Engineer: The target is a DUF3846 domain-containing protein from Ruminococcus sp., and the design is a 65-residue minibinder.

Target sequence: MNSEQFALLRIPSYGRMQMIPLTEKDVSERMLAGLLETDVTERMRVPAVPDSFPPDAVLCYFIDARGGERELPVNFIGTCFYHTGCPIYGDLILAICAQDSDLAAISGFTAEQYQTLADWLTEQFGSYLDRPENLS

Starting binder: DELDRRARRVARHFRPAIREEFELAARSFSRDALQWLLDVLLPRVEAIEAGELDPASAGFNFAPA

Predicted structure:
């Protein structure tokens, strides 16, 4: 295996969070659009980060910008992250952004960052997110 | 218990399949996370109840009036 492995974290509208392994750290908007099965993504900041993340890290989530129009299911966790607007629809993909900007470079999580994030999410959202893969 | 009451109030306005998923979220989320969720959803539900917002305009996840 590579000496460093990177991953994205997907939060589906329904079901458990999913690790998306990456072959490299850098993530393109096109890759995210493919994962979300859309032509247009929207980038938004998660309003809080785990304590162990670097203070200058910007935790972002990406969604299908047309999720409401496509009638995708509401994502209750994304709705929590947005906090001040309308409901969020469809799957979320979480990643690190270099800064709070639509043009900022996007990177995946290291194994340590991923685990820290997964633990933090489970603390907030409980068994809703941490369902075993063999439950269906 | 007050959070639970608000969650049940919101749940009644969802279509049945979405209601089941919302109720799972409401039982599973921490108090802080549930409060975050209700901060978004409760104003929309209150507007629907007051006749100020058409459920169809509030999103496809809410049941018709």
């Amino acid at each position: 295996m590579n000496s460093e492995q990177f991953a994205l974290l997907r939060i589906p509208s329904y079901g458990r969070m999913q690790m998306i392994p990456l072959t490299e750290k850098d993530v393109s908007e096109r890759m995210l659009a493919g994962l979300l099965e859309t032509d247009v993504t929207e980038r938004m900041r998660v309003p809080a980060v785990p304590d162990s993340f670097p203070p200058d890290a910007v935790l972002c989530y990406f969604i299908d910008a047309r999720g409401g129009e496509r009638e995708l299911p509401v994502n209750f966790i994304g709705t929590c992250f947005y906090h001040t607007g309308c409901p969020i629809y469809g799957d979320l993909i979480l990643a690190i952004c270099a800064q709070d900007s639509d043009l900022a470079a996007i990177s995946g999580f290291t194994a340590e960052q991923y685990q820290t994030l997964a633990d933090w999410l489970t603390e907030q959202f409980g068994s809703y997110l941490d369902r075993p893969e063999n439950l269906s | 218990d007050e959070l639970d009451r608000r969650a049940r109030r919101v749940a009644r306005h969802f279509r049945p399949a979405i209601r089941e998923e919302f109720e799972l979220a409401a039982r599973s989320f921490s108090r802080d996370a549930l409060q975050w969720l209700l901060d978004v959803l409760l104003p929309r539900v209150e507007a629907i109840e007051a006749g100020e917002l058409d459920p169809a305009s509030a999103g496809f996840n809410f049941a018709p009036a």

What is the site like?

Analyst: It centers on helical stretches of the target carrying Phe76, Thr79, Cys80, Phe125 and Tyr128, bordered by loops carrying Tyr14, His83 and Pro87. The structures are modeled, so every binding effect here is a prediction rather than a measurement.

Engineer: Each round mutates the incumbent, the best binder so far. What does Glu21Arg + Phe29Leu do to the starting design?

Analyst: It is predicted to bind worse. Binder Glu21 hydrogen-bonds to target Tyr128 and forms a salt bridge with Arg131; arginine gives these up and bonds to the target's Ser13 backbone. In the binder loop, the smaller Leu29 keeps target Phe125 and Tyr128 but loses Phe76, Ile77 and Cys80. Either the charge reversal or the thinner packing could be responsible.

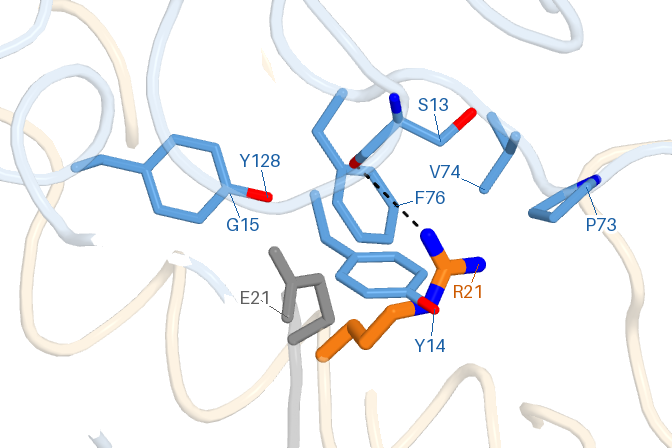
Glu21Arg, with the old side chain gray, the new one orange, and target residues including Ser13, Tyr14 and Tyr128 blue. Each close-up shows one of several predicted models, with close polar atoms joined by dashes; the text follows the consensus of the predictions, so the two can differ.

Engineer: How about Ser30Thr + Arg44Gln?

Analyst: This pair outperforms the start in silico and becomes the incumbent. Binder loop residue 30 keeps its backbone-to-backbone hydrogen bond with target Gln124, though serine's side-chain bond goes. On binder helix 3, Gln44 rests against target Pro87 as arginine did. The contacts don't explain the gain.

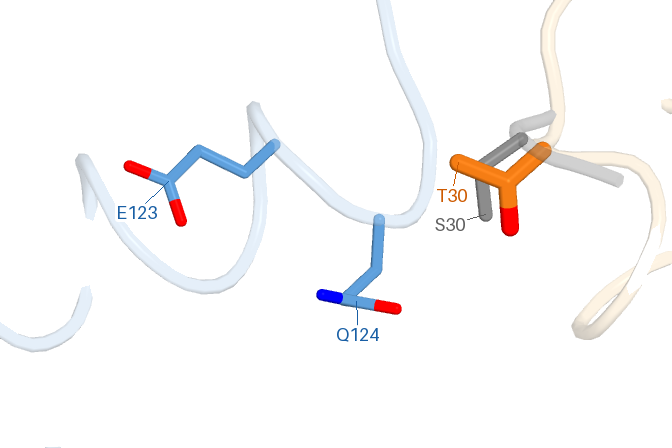
Ser30Thr beside target Glu123 and Gln124.

Engineer: What comes of Ala33Val + Phe60Ala?

Analyst: Predicted binding is about the same, so the incumbent stays. Binder Val33 extends alanine's contact with target Phe125 to Cys80 and Gln124. Meanwhile binder Ala60 only grazes target Glu71, where phenylalanine packed, and binder Asp39 leaves target His83. Small gains and losses may cancel.

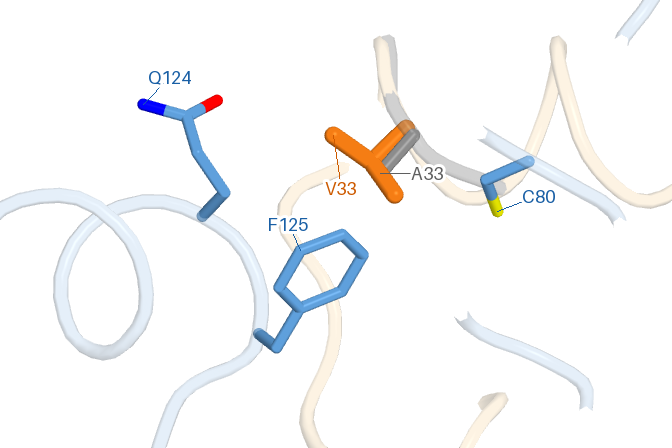
Ala33Val among target Cys80, Gln124 and Phe125.

Engineer: And Phe14His + Gln44Asp?

Analyst: They are expected to make little difference, and neither is kept. Binder residue 14 largely withdraws from target Phe76, and binder Asp44 has no lasting contact in place of glutamine's with target Pro87. That suggests these particular contacts contribute little.

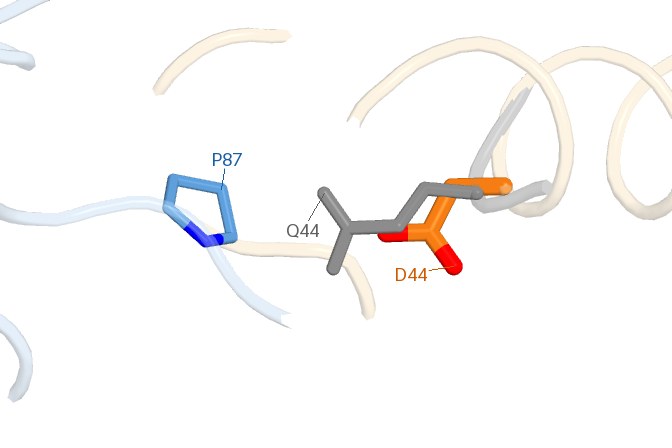
Gln44Asp with target Pro87.

Engineer: Round five is Glu21Phe + Ala25Ile, both on helix 2. What happens?

Analyst: The variant is predicted to bind far worse, and its position on the target is uncertain. In the incumbent, Glu21 has polar partners in target Tyr128 and Arg131, while binder Ala25 sits against target Phe76 and Tyr128. Phenylalanine cannot supply those polar bonds, and the added bulk may crowd the aromatic patch.

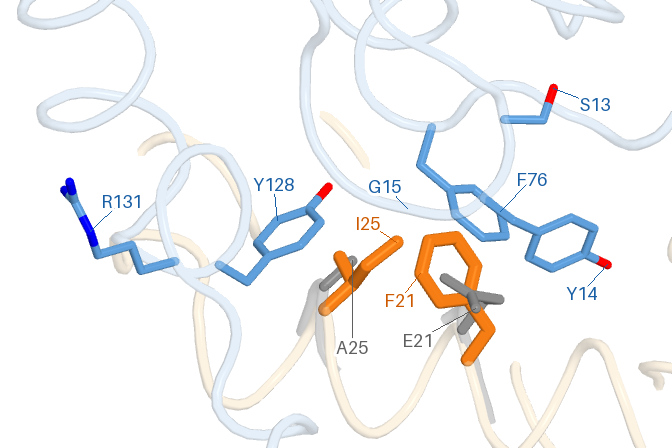
Glu21Phe + Ala25Ile with target Tyr14, Phe76, Tyr128 and Arg131.

Engineer: What about Val40Asp + Leu41Val on helix 3?

Analyst: These are expected to hurt badly, and no reliable bound arrangement emerges. Binder Val40 normally covers target Thr79, His83, Cys86 and Pro87, and binder Leu41 meets target Phe76 and Pro87. Burying a carboxylate there is probably costly, and shortening the leucine could leave a gap.

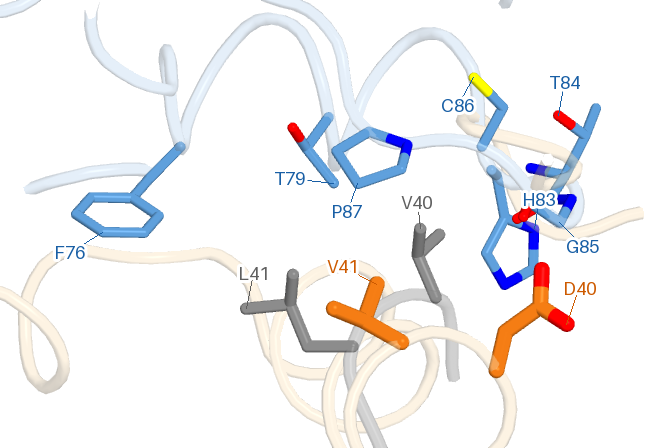
Val40Asp + Leu41Val laid onto the earlier design's pose, with target Phe76, Thr79, His83 and Pro87.

Engineer: How does Ile18Thr + Leu37Val fare?

Analyst: It is predicted to bind far better, and both mutations enter the incumbent. On binder helix 2, Ile18 only brushes target Tyr14, Val74 and Phe76, whereas threonine's hydroxyl allows a hydrogen bond to Tyr14. On helix 3, Val37 keeps target Phe76 and Cys80 but loses Thr79, and binder Phe29 loses target Cys80. The new hydrogen bond is a plausible source of the gain, though the mutations aren't tested separately.

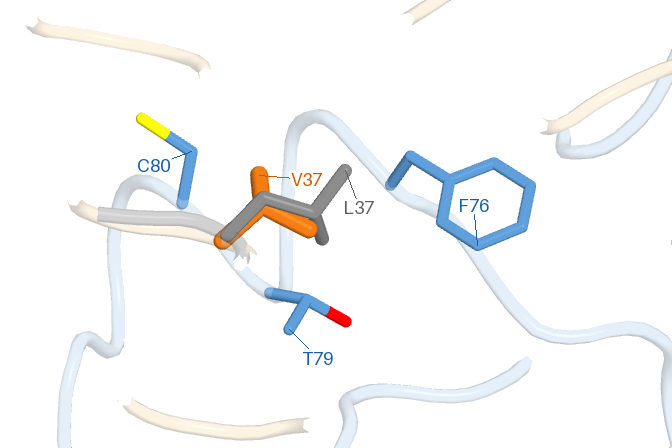
Leu37Val with target Phe76, Thr79 and Cys80.

Engineer: From there, what does Val37Leu + Leu41Pro do?

Analyst: It underperforms severely in silico, with no dependable placement on the target. Leucine at 37 fits in earlier designs, so suspicion falls on Pro41. Proline lacks the backbone amide hydrogen that a helix uses, and it may distort helix 3 while removing leucine's contact with target Phe76 and Pro87.

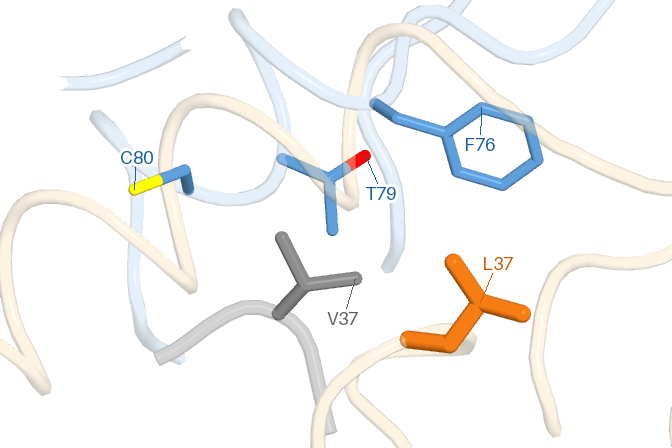
Val37Leu laid onto the earlier design's pose, with target Phe76, Thr79 and Cys80.

Engineer: What is the effect of Ala17Ser + Asp39Tyr?

Analyst: The pair is expected to hurt. In this incumbent, Asp39 hydrogen-bonds to target His83, while tyrosine merely leans on it. Binder Val40 also loses target His83, and binder Trp36 loses target Pro47. Binder residue 17 hardly engages the target in either form, so the disturbance around the histidine seems the likelier cause.

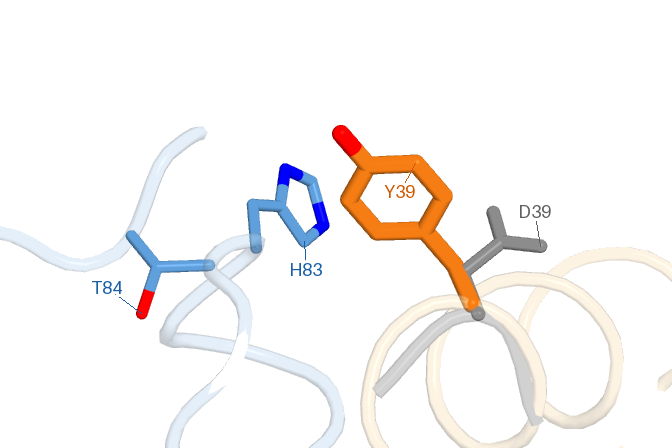
Asp39Tyr beside target His83 and Thr84.

Engineer: And Trp36Tyr + Gln44Val?

Analyst: That design is predicted to bind much worse. Binder Trp36 spans target Pro47, Cys80 and His83, but tyrosine's smaller ring retains only Cys80. Binder residue 44 shifts from target Pro87 to Gly85, and the hydrogen bonds from binder Glu21 and Asn61 to target Tyr128 and Val74 disappear. Since position 44 tolerates aspartate in round four, losing the broad indole probably matters more.

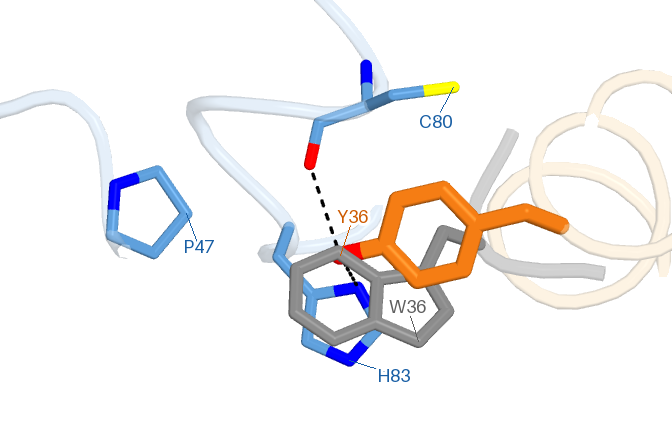
Trp36Tyr with target Pro47, Cys80 and His83.

Engineer: What does round eleven, Ala25Leu + Val37Leu, give?

Analyst: It outperforms the incumbent in silico and replaces it. Binder Leu25 puts more hydrocarbon against the same target rings, Phe76 and Tyr128, and the restored Leu37 regains target Thr79. Binder Thr18 picks up target Phe76 as binder Phe29 releases it, and binder Thr30 loosens its hold on target Gln124. Fuller nonpolar packing may outweigh those losses, but neither leucine can take sole credit.

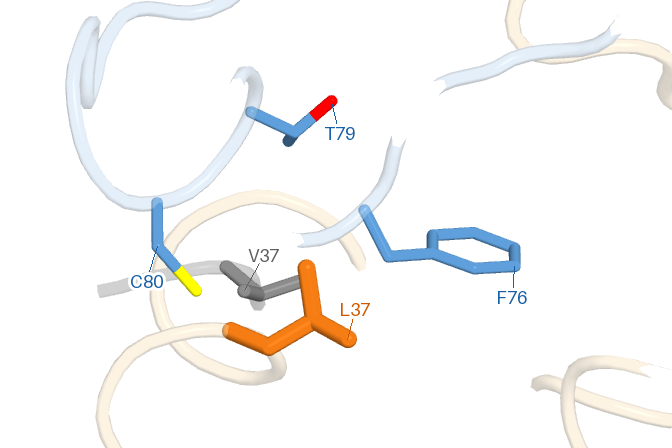
Val37Leu among target Phe76, Thr79 and Cys80.

Engineer: How about Val40Arg + Ala58Leu?

Analyst: It is predicted to bind worse. Binder Arg40 keeps valine's target neighbors, Thr79 and His83, and adds hydrogen bonds to the backbone of Cys80 and Tyr82. Binder loop residue Leu58 settles against target Pro87 and bonds through its backbone to Tyr89. However, binder Thr18 loses target Tyr14 and Phe76, and binder Leu24 loses target Tyr128. The local gains may come at the expense of helix 2's fit.

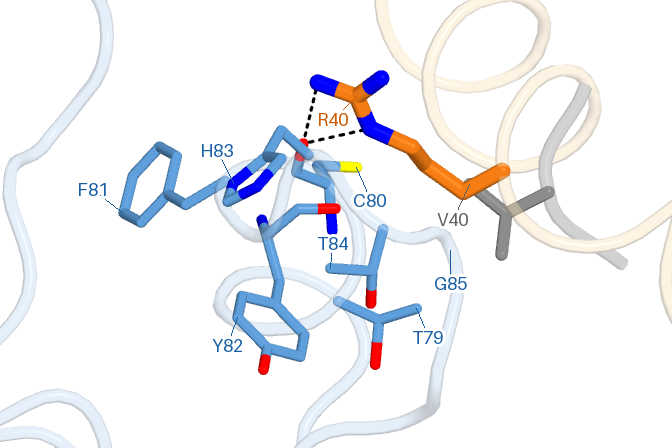
Val40Arg with target Thr79, Cys80, Tyr82, His83 and Gly85.

Engineer: What happens with Leu24Ile + Phe60Val?

Analyst: This variant underperforms by a wide margin in silico. Binder Ile24 gives up leucine's contact with target Tyr128. Binder Phe60 by now lies across target Thr79, Gly85, Cys86 and Pro87, whereas valine engages only Tyr89. The bond from binder Thr18 to target Tyr14 also goes. Phe60's new setting may explain why shrinking it looks harmless in round three, when it sits by target Glu71.

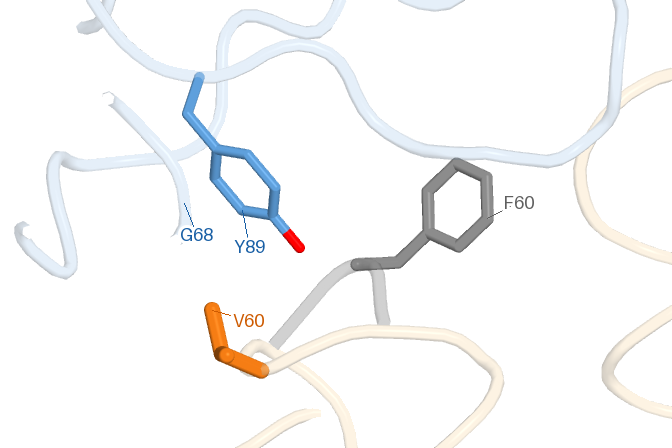
Phe60Val, with the old binder laid onto the new pose, near target Gly68 and Tyr89.

Engineer: And Thr30Ser + Ala58Ser?

Analyst: They are expected to hurt greatly. Binder Ser30 actually gains contact with target Gln124, and binder residue 58 loses only a faint touch on target Pro87. Farther away, binder Thr18 loses its bond to target Tyr14, and binder Phe22 leaves target Phe76. Those shifts may contribute, but the local contacts don't explain so large a drop.

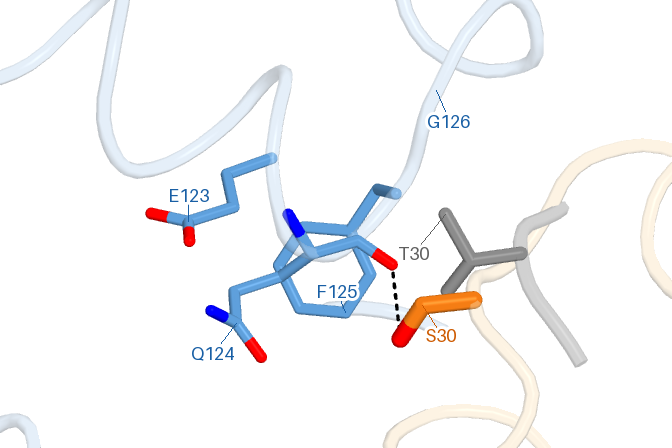
Thr30Ser with target Glu123, Gln124, Phe125 and Gly126.

Engineer: What does Phe22Tyr + Ala33Met do?

Analyst: The result is predicted to bind far worse, and its modeled placement is too uncertain to read contacts from. In the incumbent, Phe22 meets target Phe76, and Ala33 meets target Phe125. A hydroxyl may be unwelcome in that nonpolar setting, or methionine may be too long for a space that earlier accepts valine.

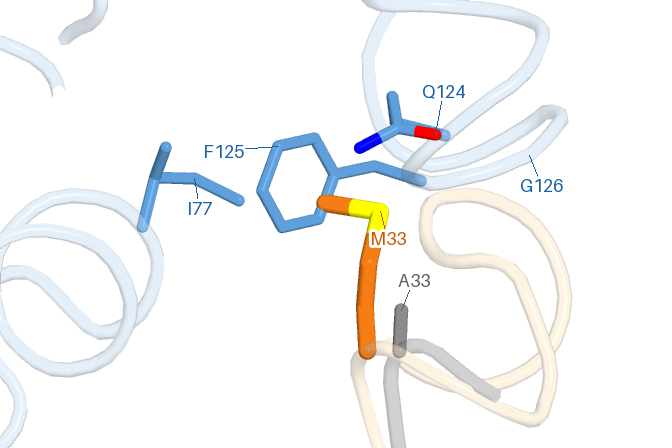
Ala33Met laid onto the earlier design's pose, with target Ile77, Gln124 and Phe125.

Engineer: How does Val40Lys + Gln44His compare?

Analyst: It underperforms in silico. Binder Lys40 trades contact with target His83 for hydrogen bonds to the backbone of Tyr82 and Thr84. Binder His44 bonds to the backbone of target Gly85, which glutamine only skims. Yet binder Trp36 loses target His83, and binder Leu41 loses target Phez76's company. As with arginine, a long charged residue at 40 may unsettle more valuable contacts.

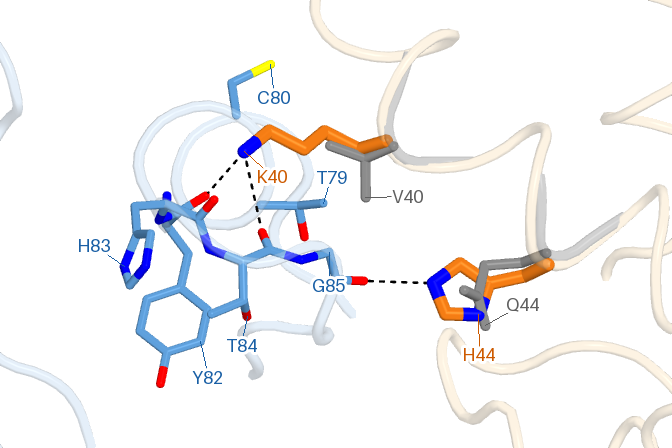
Val40Lys + Gln44His with target Thr79, Tyr82, His83, Thr84 and Gly85.

Engineer: What about Glu21Ile + Leu25Ile?

Analyst: That combination is expected to hurt. Binder Ile21 touches target Tyr14 and Phe76 but cannot replace glutamate's hydrogen bond to Tyr128, and binder Thr18 loses its bond to target Tyr14. Binder Ile25 keeps leucine's partners, so the missing polar bonds are the more visible explanation.

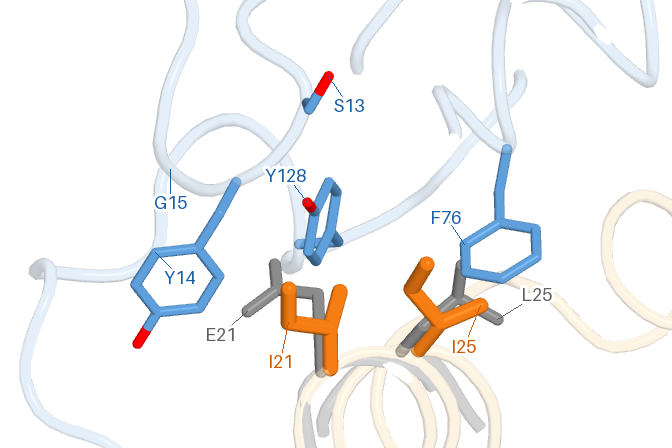
Glu21Ile + Leu25Ile with target Tyr14, Phe76 and Tyr128.

Engineer: Which design is best overall?

Analyst: The incumbent from round eleven, which is predicted to bind far better than the start and has a confidently modeled interface. It carries Ile18Thr + Ala25Leu + Ser30Thr + Arg44Gln, with position 37 back at leucine.

Final binder: DELDRRARRVARHFRPATREEFELLARSFTRDALQWLLDVLLPQVEAIEAGELDPASAGFNFAPA

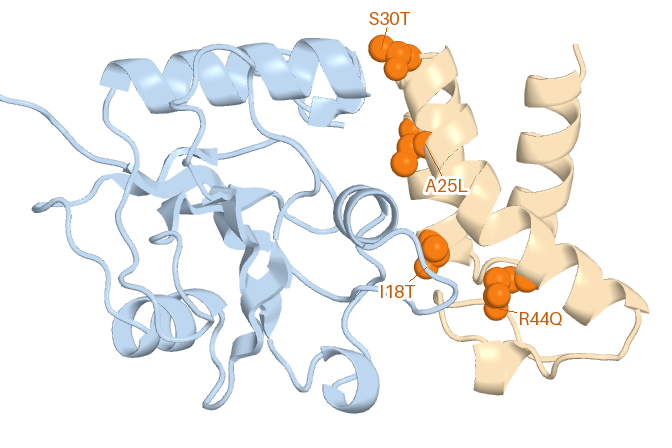
The whole final complex, with the target pale blue, the binder pale orange, and side chains that differ from the start as orange spheres.

Engineer: So what does this target want from a binder?

Analyst: The mutations come in pairs, so lessons about single positions are inferences. The predictions favor a broad nonpolar face: binder Phe22, Leu25, Leu37 and Leu41 around target Phe76, and binder Leu24, Phe29 and a small residue at 33 along target Tyr128 and Phe125. They also favor large aromatics, with binder Trp36 by target Cys80 and His83, binder Phe60 over the target's Pro87 loop, and a compact valine at 40.

Among polar contacts, they favor hydrogen bonds from binder Thr18 to target Tyr14 and from binder Glu21 to target Tyr128. They disfavor replacing that glutamate, putting charge at 40, placing proline in helix 3, or shrinking well-packed aromatics. Extra hydrogen bonds to the target's backbone are not expected to help when established contacts are lost in exchange.